Researcher: The target is a winged helix-turn-helix transcriptional regulator from Chloroflexota.

Target sequence: MPTGDETSPSPTQVEVISDLLHQITWGIRLDQLGTWSKALRGMAQLDLHILKLIAERPDIILKEICSELHIPNSTLTSAINRLEERGLLNRVISRRDRRSYGLALTTKGWEIKAEHDRVDQMIATKVIQALEGDEEVATLTTLLSKIVQHFE

Starting minibinder: SEEDERNRRLLGKIISPLYKEFYNWRLDGVLTEGEYEEYTSPLFTRYEELVNSDEPVTEEEVKEFSAAYKKAVAEVEEIKRRR

Every structure and outcome here is a computed prediction, and none comes from an experiment.

The first round is L27->V, shortening a helix 1 side chain that rests against the target's R118. What happens?

Modeller: Predicted binding is essentially unchanged. Valine still reaches R118, to which the binder's N24 adds a hydrogen bond and its D28 a salt bridge. These bring no net gain, so the starting sequence remains the working design.

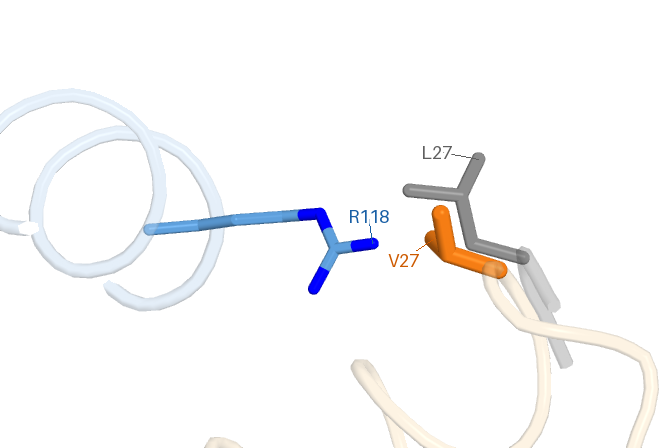
L27->V beside the target's R118, with the old side chain gray, the new one orange and target residues blue. Only one of the repeated predictions is pictured each time, with dashes for its possible hydrogen bonds; only those that persist from model to model count as bonds in the text.

Researcher: The binder's F44, in helix 2, lies against the target's T106 and W110. What does F44->L do?

Modeller: It is predicted to diminish binding, and the binder no longer has a reliable placement. Leucine is hydrophobic too, but may lack the breadth to cover this patch. F44 stays.

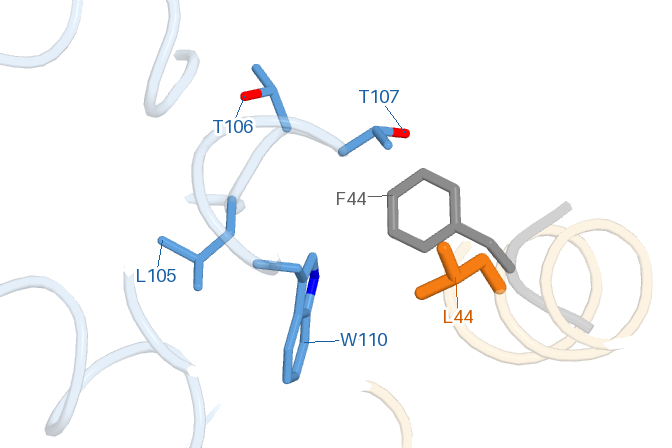
F44->L with the target's L105, T106, T107 and W110.

Researcher: And Y19->F? That helix 1 tyrosine touches the target's W110 and E111.

Modeller: This swap outperforms in silico and enters the working design. F19 keeps the W110 contact and now leans on the target's T107. Only a hydroxyl is removed, which suggests the site suits a nonpolar ring that costs less to shield from water.

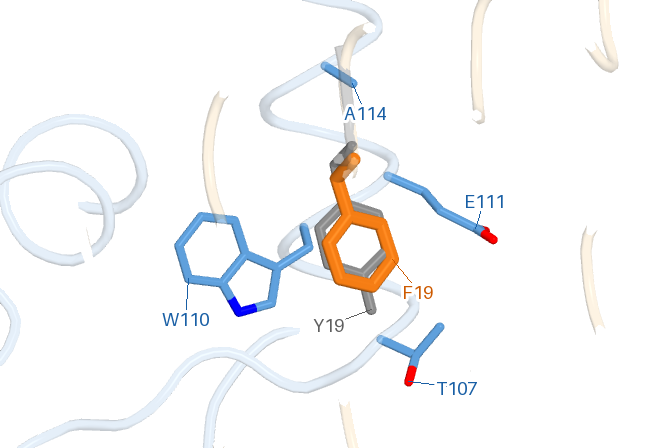
Y19->F among the target's T107, W110, E111 and A114.

Researcher: The binder's Y47 also meets the target's W110, from helix 2. How does Y47->V fare?

Modeller: It is predicted to destabilize the complex, leaving the binding position uncertain. Valine may be too short to fill the space, and its branching is less suited to a helix. Tyrosine is retained.

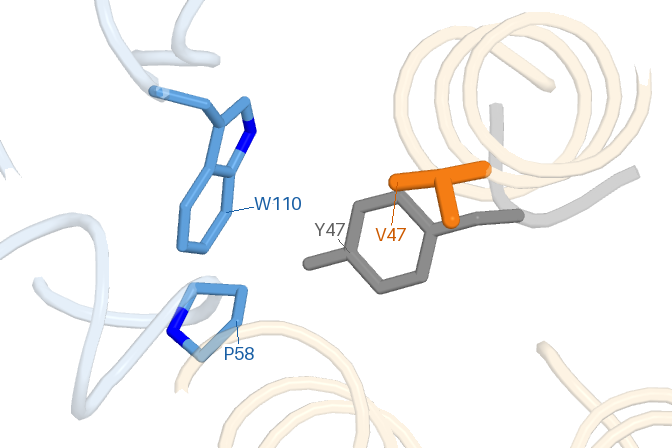
Y47->V near the target's P58 and W110.

Researcher: Next is G12->A/L27->V in helix 1. The glycine only grazes the target's A55 and P58, while the leucine contacts its R118.

Modeller: The pair is predicted to boost binding, and both swaps carry forward. A12 settles against P58 and V27 stays on R118, which also gains packing from the binder's Y23 and a salt bridge from its D28. Alanine could fill a small gap and steady the helix. L27->V alone was neutral earlier, which hints at alanine, though the two may cooperate.

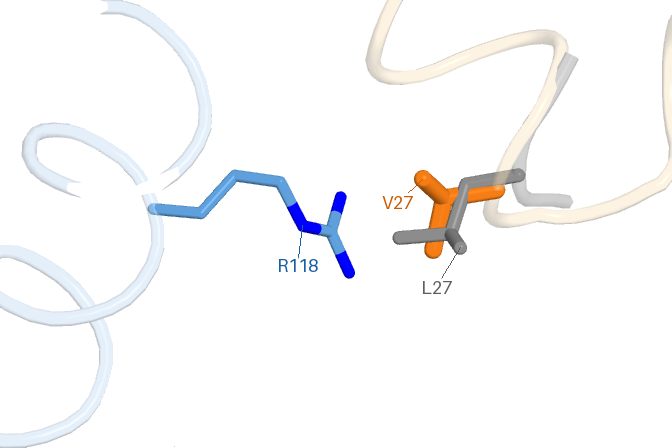
The L27->V part of the pair, next to the target's R118.

Researcher: What about N24->S/E48->F? The binder's N24 hydrogen-bonds to and lies along the target's R118, and its E48 has no lasting partner on the target.

Modeller: That variant underperforms badly in silico and is dropped. Serine scarcely reaches R118, and the binder's D28 loses its salt bridge there. F48 lands on the target's L105 and T106, while the binder's F44 loses the target's T107. The new ring may crowd its neighbour, but either swap could be responsible.

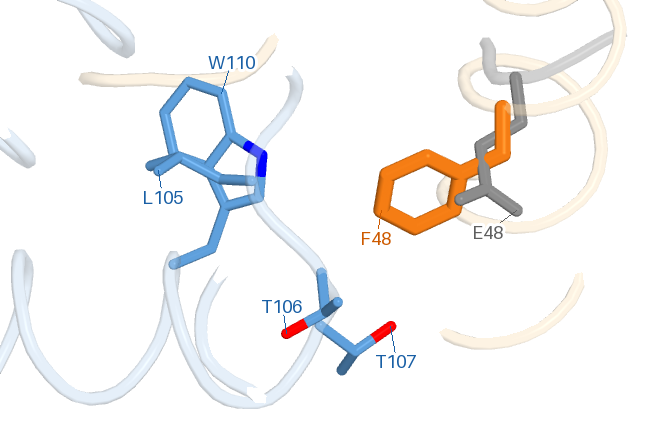
E48->F by the target's L105, T106, T107 and W110.

Researcher: Take R9->Y/S16->E/Y23->I, all in helix 1. R9 forms a salt bridge with the target's D59, and S16 touches its W110. Y23 spans the target's E111, A114, E115 and R118, hydrogen-bonding to E115.

Modeller: Predicted binding is sharply diminished, with no dependable binding arrangement, so none is kept. The swaps remove a positive charge, put an acid beside tryptophan and replace a broad, hydrogen-bonding ring. Each could hurt, and their effects cannot be separated.

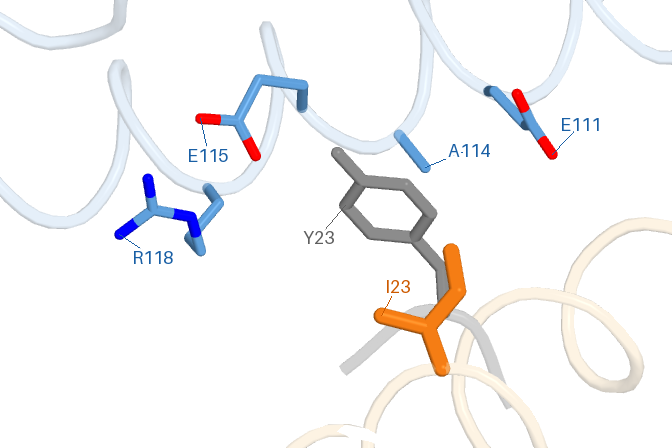
Y23->I facing the target's E111, A114, E115 and R118.

Researcher: The binder's R8, in helix 1, presses against the target's R95, positive beside positive. What comes of R8->Q?

Modeller: It performs about equally in silico, so R8 remains. Glutamine only brushes the target's P58, D59 and R95, while the binder's E5 gains packing and a salt bridge with the target's R96. Any relief from repulsion may be offset by lost packing on R95.

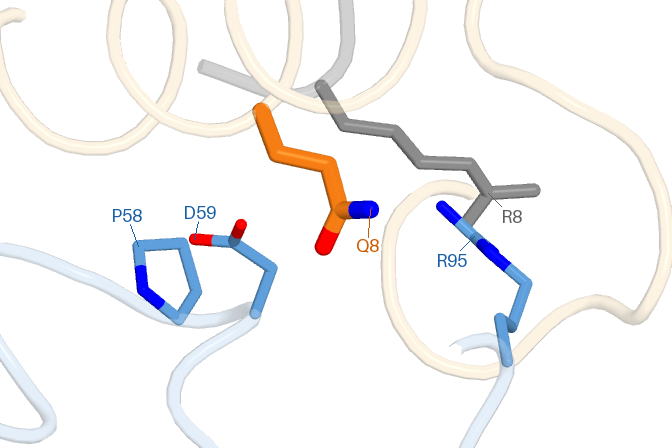
R8->Q near the target's P58, D59 and R95.

Researcher: And V51->M? This helix 2 valine is just within reach of the target's R95.

Modeller: Methionine is predicted to stabilize the complex and joins the working design. The contacts don't explain why. M51 has no consistent target partner, the binder's R9 loses its bridge to the target's D59, and its F19 slips off the target's E111.

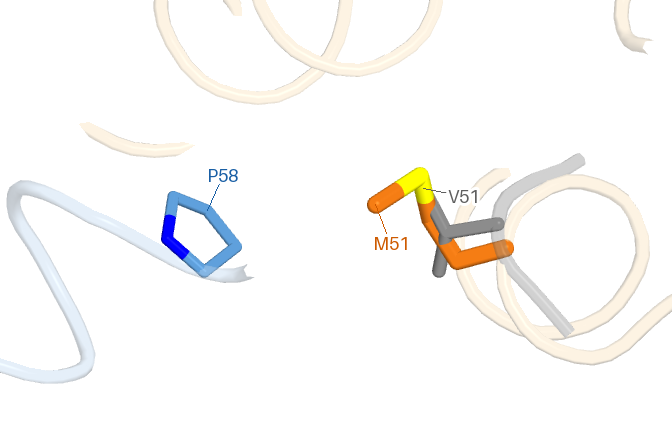
V51->M with the target's P58.

Researcher: How about F44->M, where the binder's ring now covers the target's T106, T107 and W110?

Modeller: It underperforms in silico and is set aside. Methionine holds only W110, although the binder's R9 and F19 regain the target's D59 and E111, respectively. As with leucine, a side chain without a flat ring seems a poorer fit.

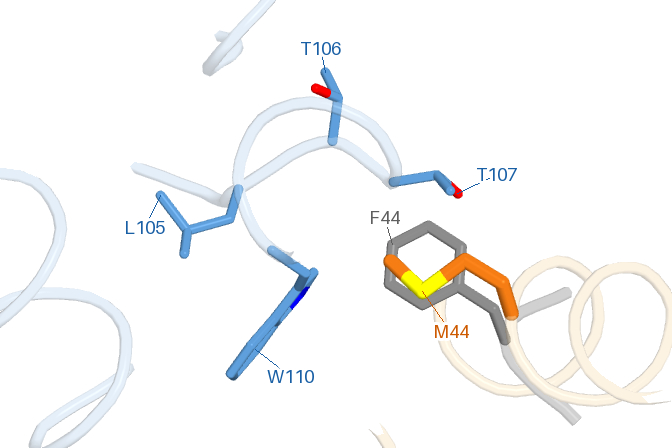
F44->M against the target's L105, T106, T107 and W110.

Researcher: Consider I15->L/S16->G/F44->M. All three binder residues touch the target's W110, and F44 also covers its T106 and T107.

Modeller: Predicted binding holds level, and the working design is unaltered. L15 and M44 lie on W110, G16 hardly reaches it, and the binder's M51 makes a backbone hydrogen bond to the target's R95. Since methionine alone was a setback, the helix 1 swaps apparently compensate, perhaps by repacking around the tryptophan.

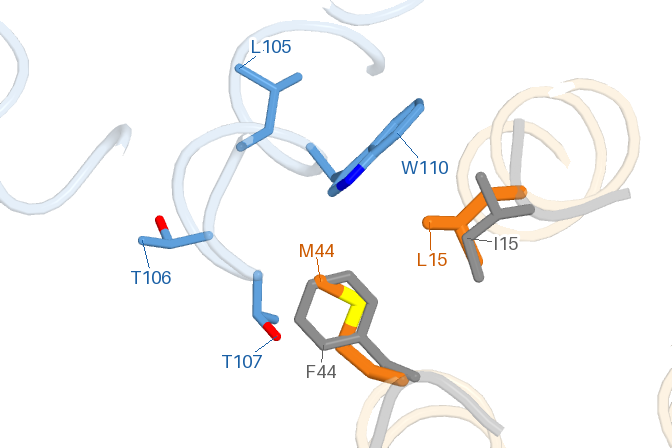
F44->M and I15->L around the target's L105, T106, T107 and W110.

Researcher: What does E38->G do to a helix 2 position with no regular target contact?

Modeller: The complex is predicted to be about as stable, and the swap is not adopted. Glycine makes no lasting contact either, so this side chain probably matters little to the interface.

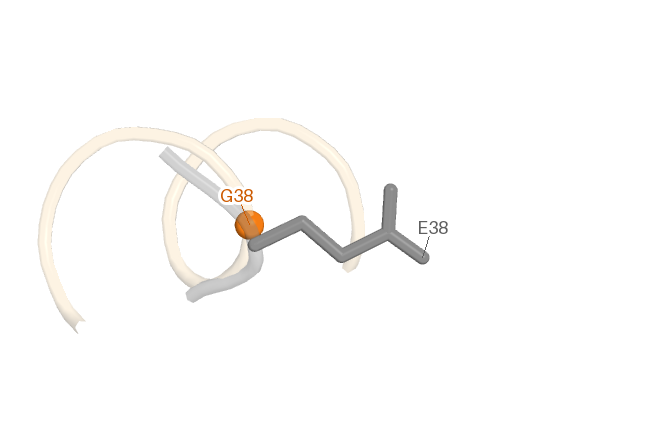
E38->G, with no target residue close enough to draw.

Researcher: Then R8->E reverses the charge of the binder arginine lying against the target's R95.

Modeller: It is predicted to destabilize the complex severely, so arginine stays. E8 does form a salt bridge with R95, and the binder's E55 gains a backbone hydrogen bond to it, but the binder's Y36 stops packing on the target's E111. The contacts hardly account for so large a drop. Possibly another acid is unwelcome near the binder's E5 and the target's D59.

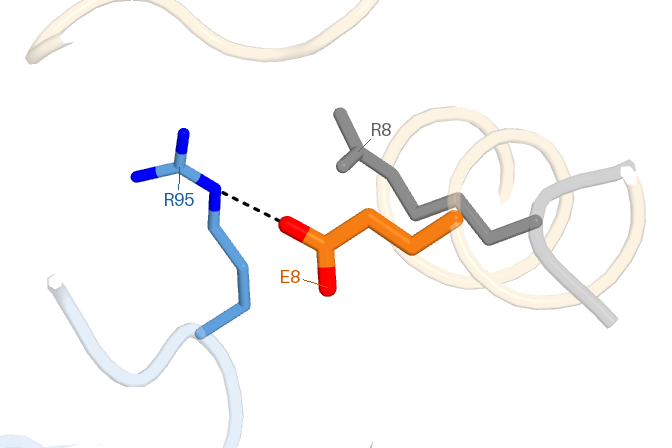
R8->E opposite the target's R95.

Researcher: What about N24->T, replacing the binder asparagine that hydrogen-bonds to the target's R118?

Modeller: It makes little difference in silico and isn't kept. Threonine has no stable target contact, and the binder's D28 loses its bridge to R118. These polar links look dispensable, perhaps because water competes for them. That casts some suspicion on F48 in the earlier pair, though serine and threonine differ.

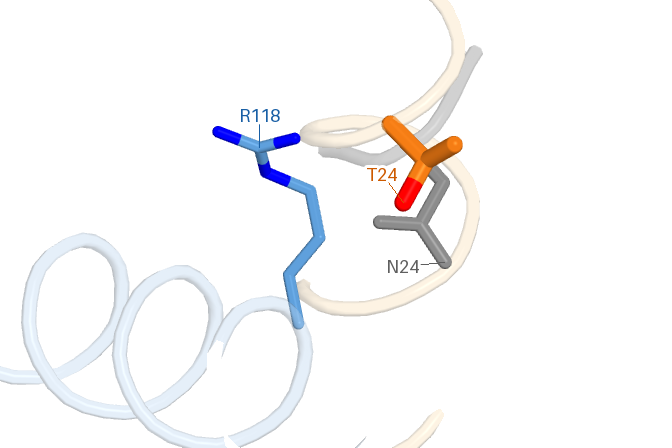
N24->T beside the target's R118.

Researcher: Next comes G34->E/F44->M in helix 2. G34 has no steady hold on the target, while F44 sits on its T106, T107 and W110.

Modeller: Together they are predicted to diminish binding, and neither carries forward. E34 finds no partner, yet M44 keeps the ring's contacts. The binder's R9, F19 and Y47 even gain the target's D59, E111 and W110, respectively. The result matches methionine alone, suggesting that touching the same residues need not mean fitting them equally well.

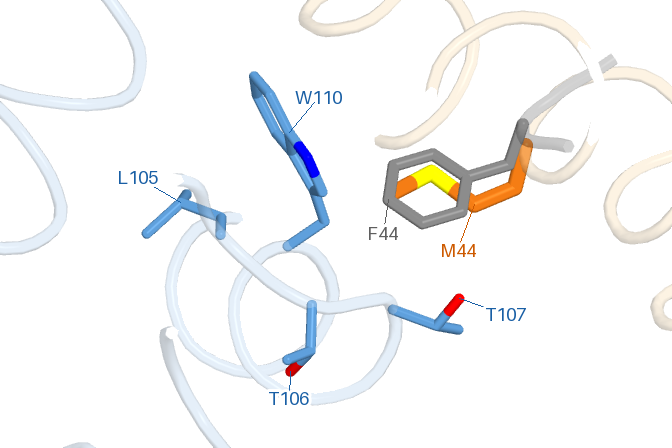
F44->M beside the target's L105, T106, T107 and W110.

Researcher: And P17->A/E21->K in helix 1, together with Y39->F in helix 2? None of these binder residues consistently touches the target.

Modeller: The combination outperforms in silico and becomes the working design. The new residues make no steady target contact either, but the binder's R9 recovers its bridge to the target's D59, and its M51 now rests on the target's P58. Replacing proline may regularize helix 1, lysine shifts the charge, and phenylalanine may pack better within the binder. No single swap can be credited.

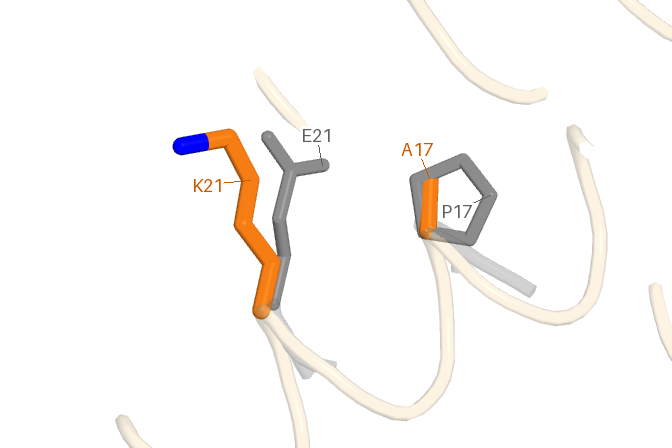
P17->A and E21->K, with no target residue near enough to show.

Researcher: How does N24->T/F44->M do on this background? The binder's N24 packs and hydrogen-bonds with the target's R118, and its F44 covers the target's T106, T107 and W110.

Modeller: It neither boosts nor diminishes predicted binding appreciably, so the working design stands. T24 only skims R118, and the binder's D28 bridge goes. M44 keeps T106 and W110, and the binder's Y47 gains contact with W110. The cost of methionine seems to depend on the surrounding sequence.

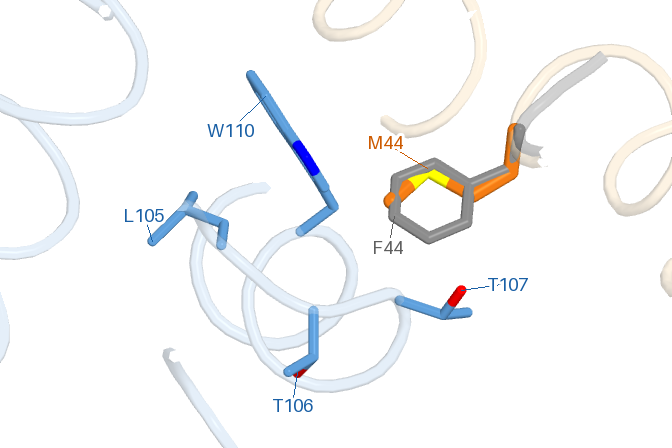
F44->M near the target's L105, T106, T107 and W110.

Researcher: A12->G removes the binder's methyl group that sits on the target's P58. What follows?

Modeller: The predicted stability of the complex hardly moves, and alanine is kept. Glycine makes only glancing contact with the target's P58 and W110. Whatever alanine contributed when it arrived with V27, it appears unnecessary in this background.

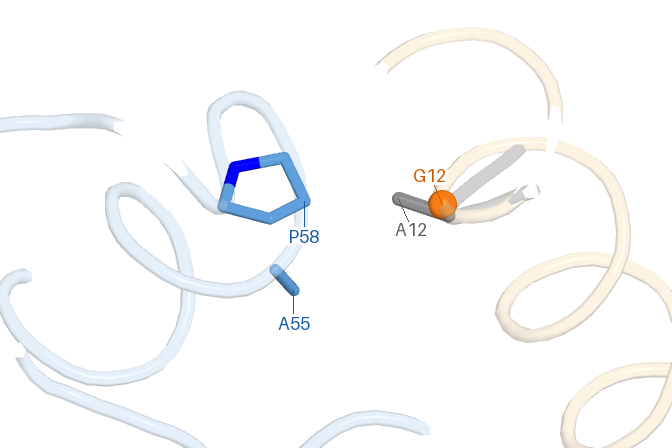
A12->G by the target's A55 and P58.

Researcher: And R8->Y, again replacing the binder arginine that leans on the target's like-charged R95?

Modeller: The two perform similarly in silico, so R8 stays. Tyrosine still packs on R95, without the repulsion. With glutamine also tolerated and glutamate costly, the position seems to accept varied side chains but to disfavor a negative charge.

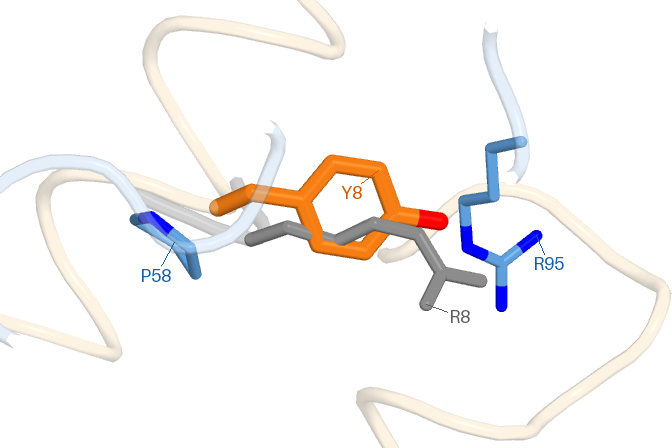
R8->Y alongside the target's P58 and R95.

Researcher: Which design is best overall?

Modeller: The one carrying G12->A/P17->A/Y19->F/E21->K/L27->V/Y39->F/V51->M. It far outperforms the starting design in silico, and its interface is predicted with confidence.

Final sequence: SEEDERNRRLLAKIISALFKKFYNWRVDGVLTEGEYEEFTSPLFTRYEELMNSDEPVTEEEVKEFSAAYKKAVAEVEEIKRRR

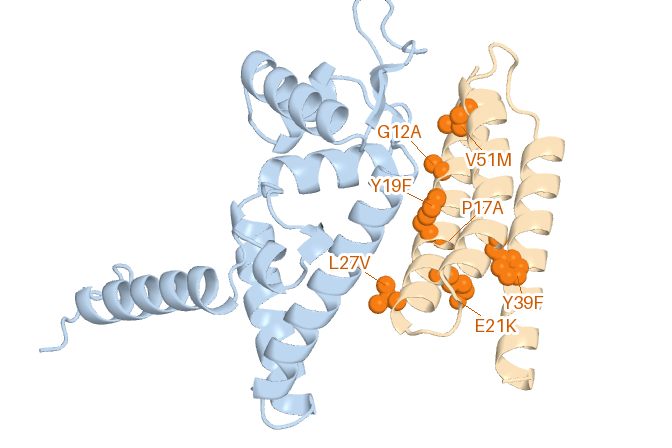
The whole final complex, with the target pale blue, the binder pale orange and side chains that differ from the start as orange spheres.

Researcher: What does this target want from a binder?

Modeller: The predictions favor a hydrophobic cluster around the target's W110, supplied by the binder's I15, F19 and F44, with the small S16 alongside. Phenylalanine is preferred to tyrosine at binder position 19. At 44 it beats leucine, and methionine keeps pace only alongside certain other swaps. Tyrosine is favored over valine at 47, even though its W110 contact comes and goes.

Along the same target helix, the binder's Y23 covers E111, A114, E115 and R118, and its Y36 hydrogen-bonds to E111, though neither tyrosine is tested alone. The binder's N24, V27 and D28 surround the target's R118, where the polar links appear optional. At the target's loops, the binder's R9 pairs with D59, its A12 and M51 rest on P58, and its R8 and S53 meet R95.

The predictions argue against an acid at binder position 8, against shrinking the rings at 44 and 47, and against the combinations N24->S/E48->F and R9->Y/S16->E/Y23->I. They also favor attention to the binder's own helices, where swaps can improve predicted binding without touching the target.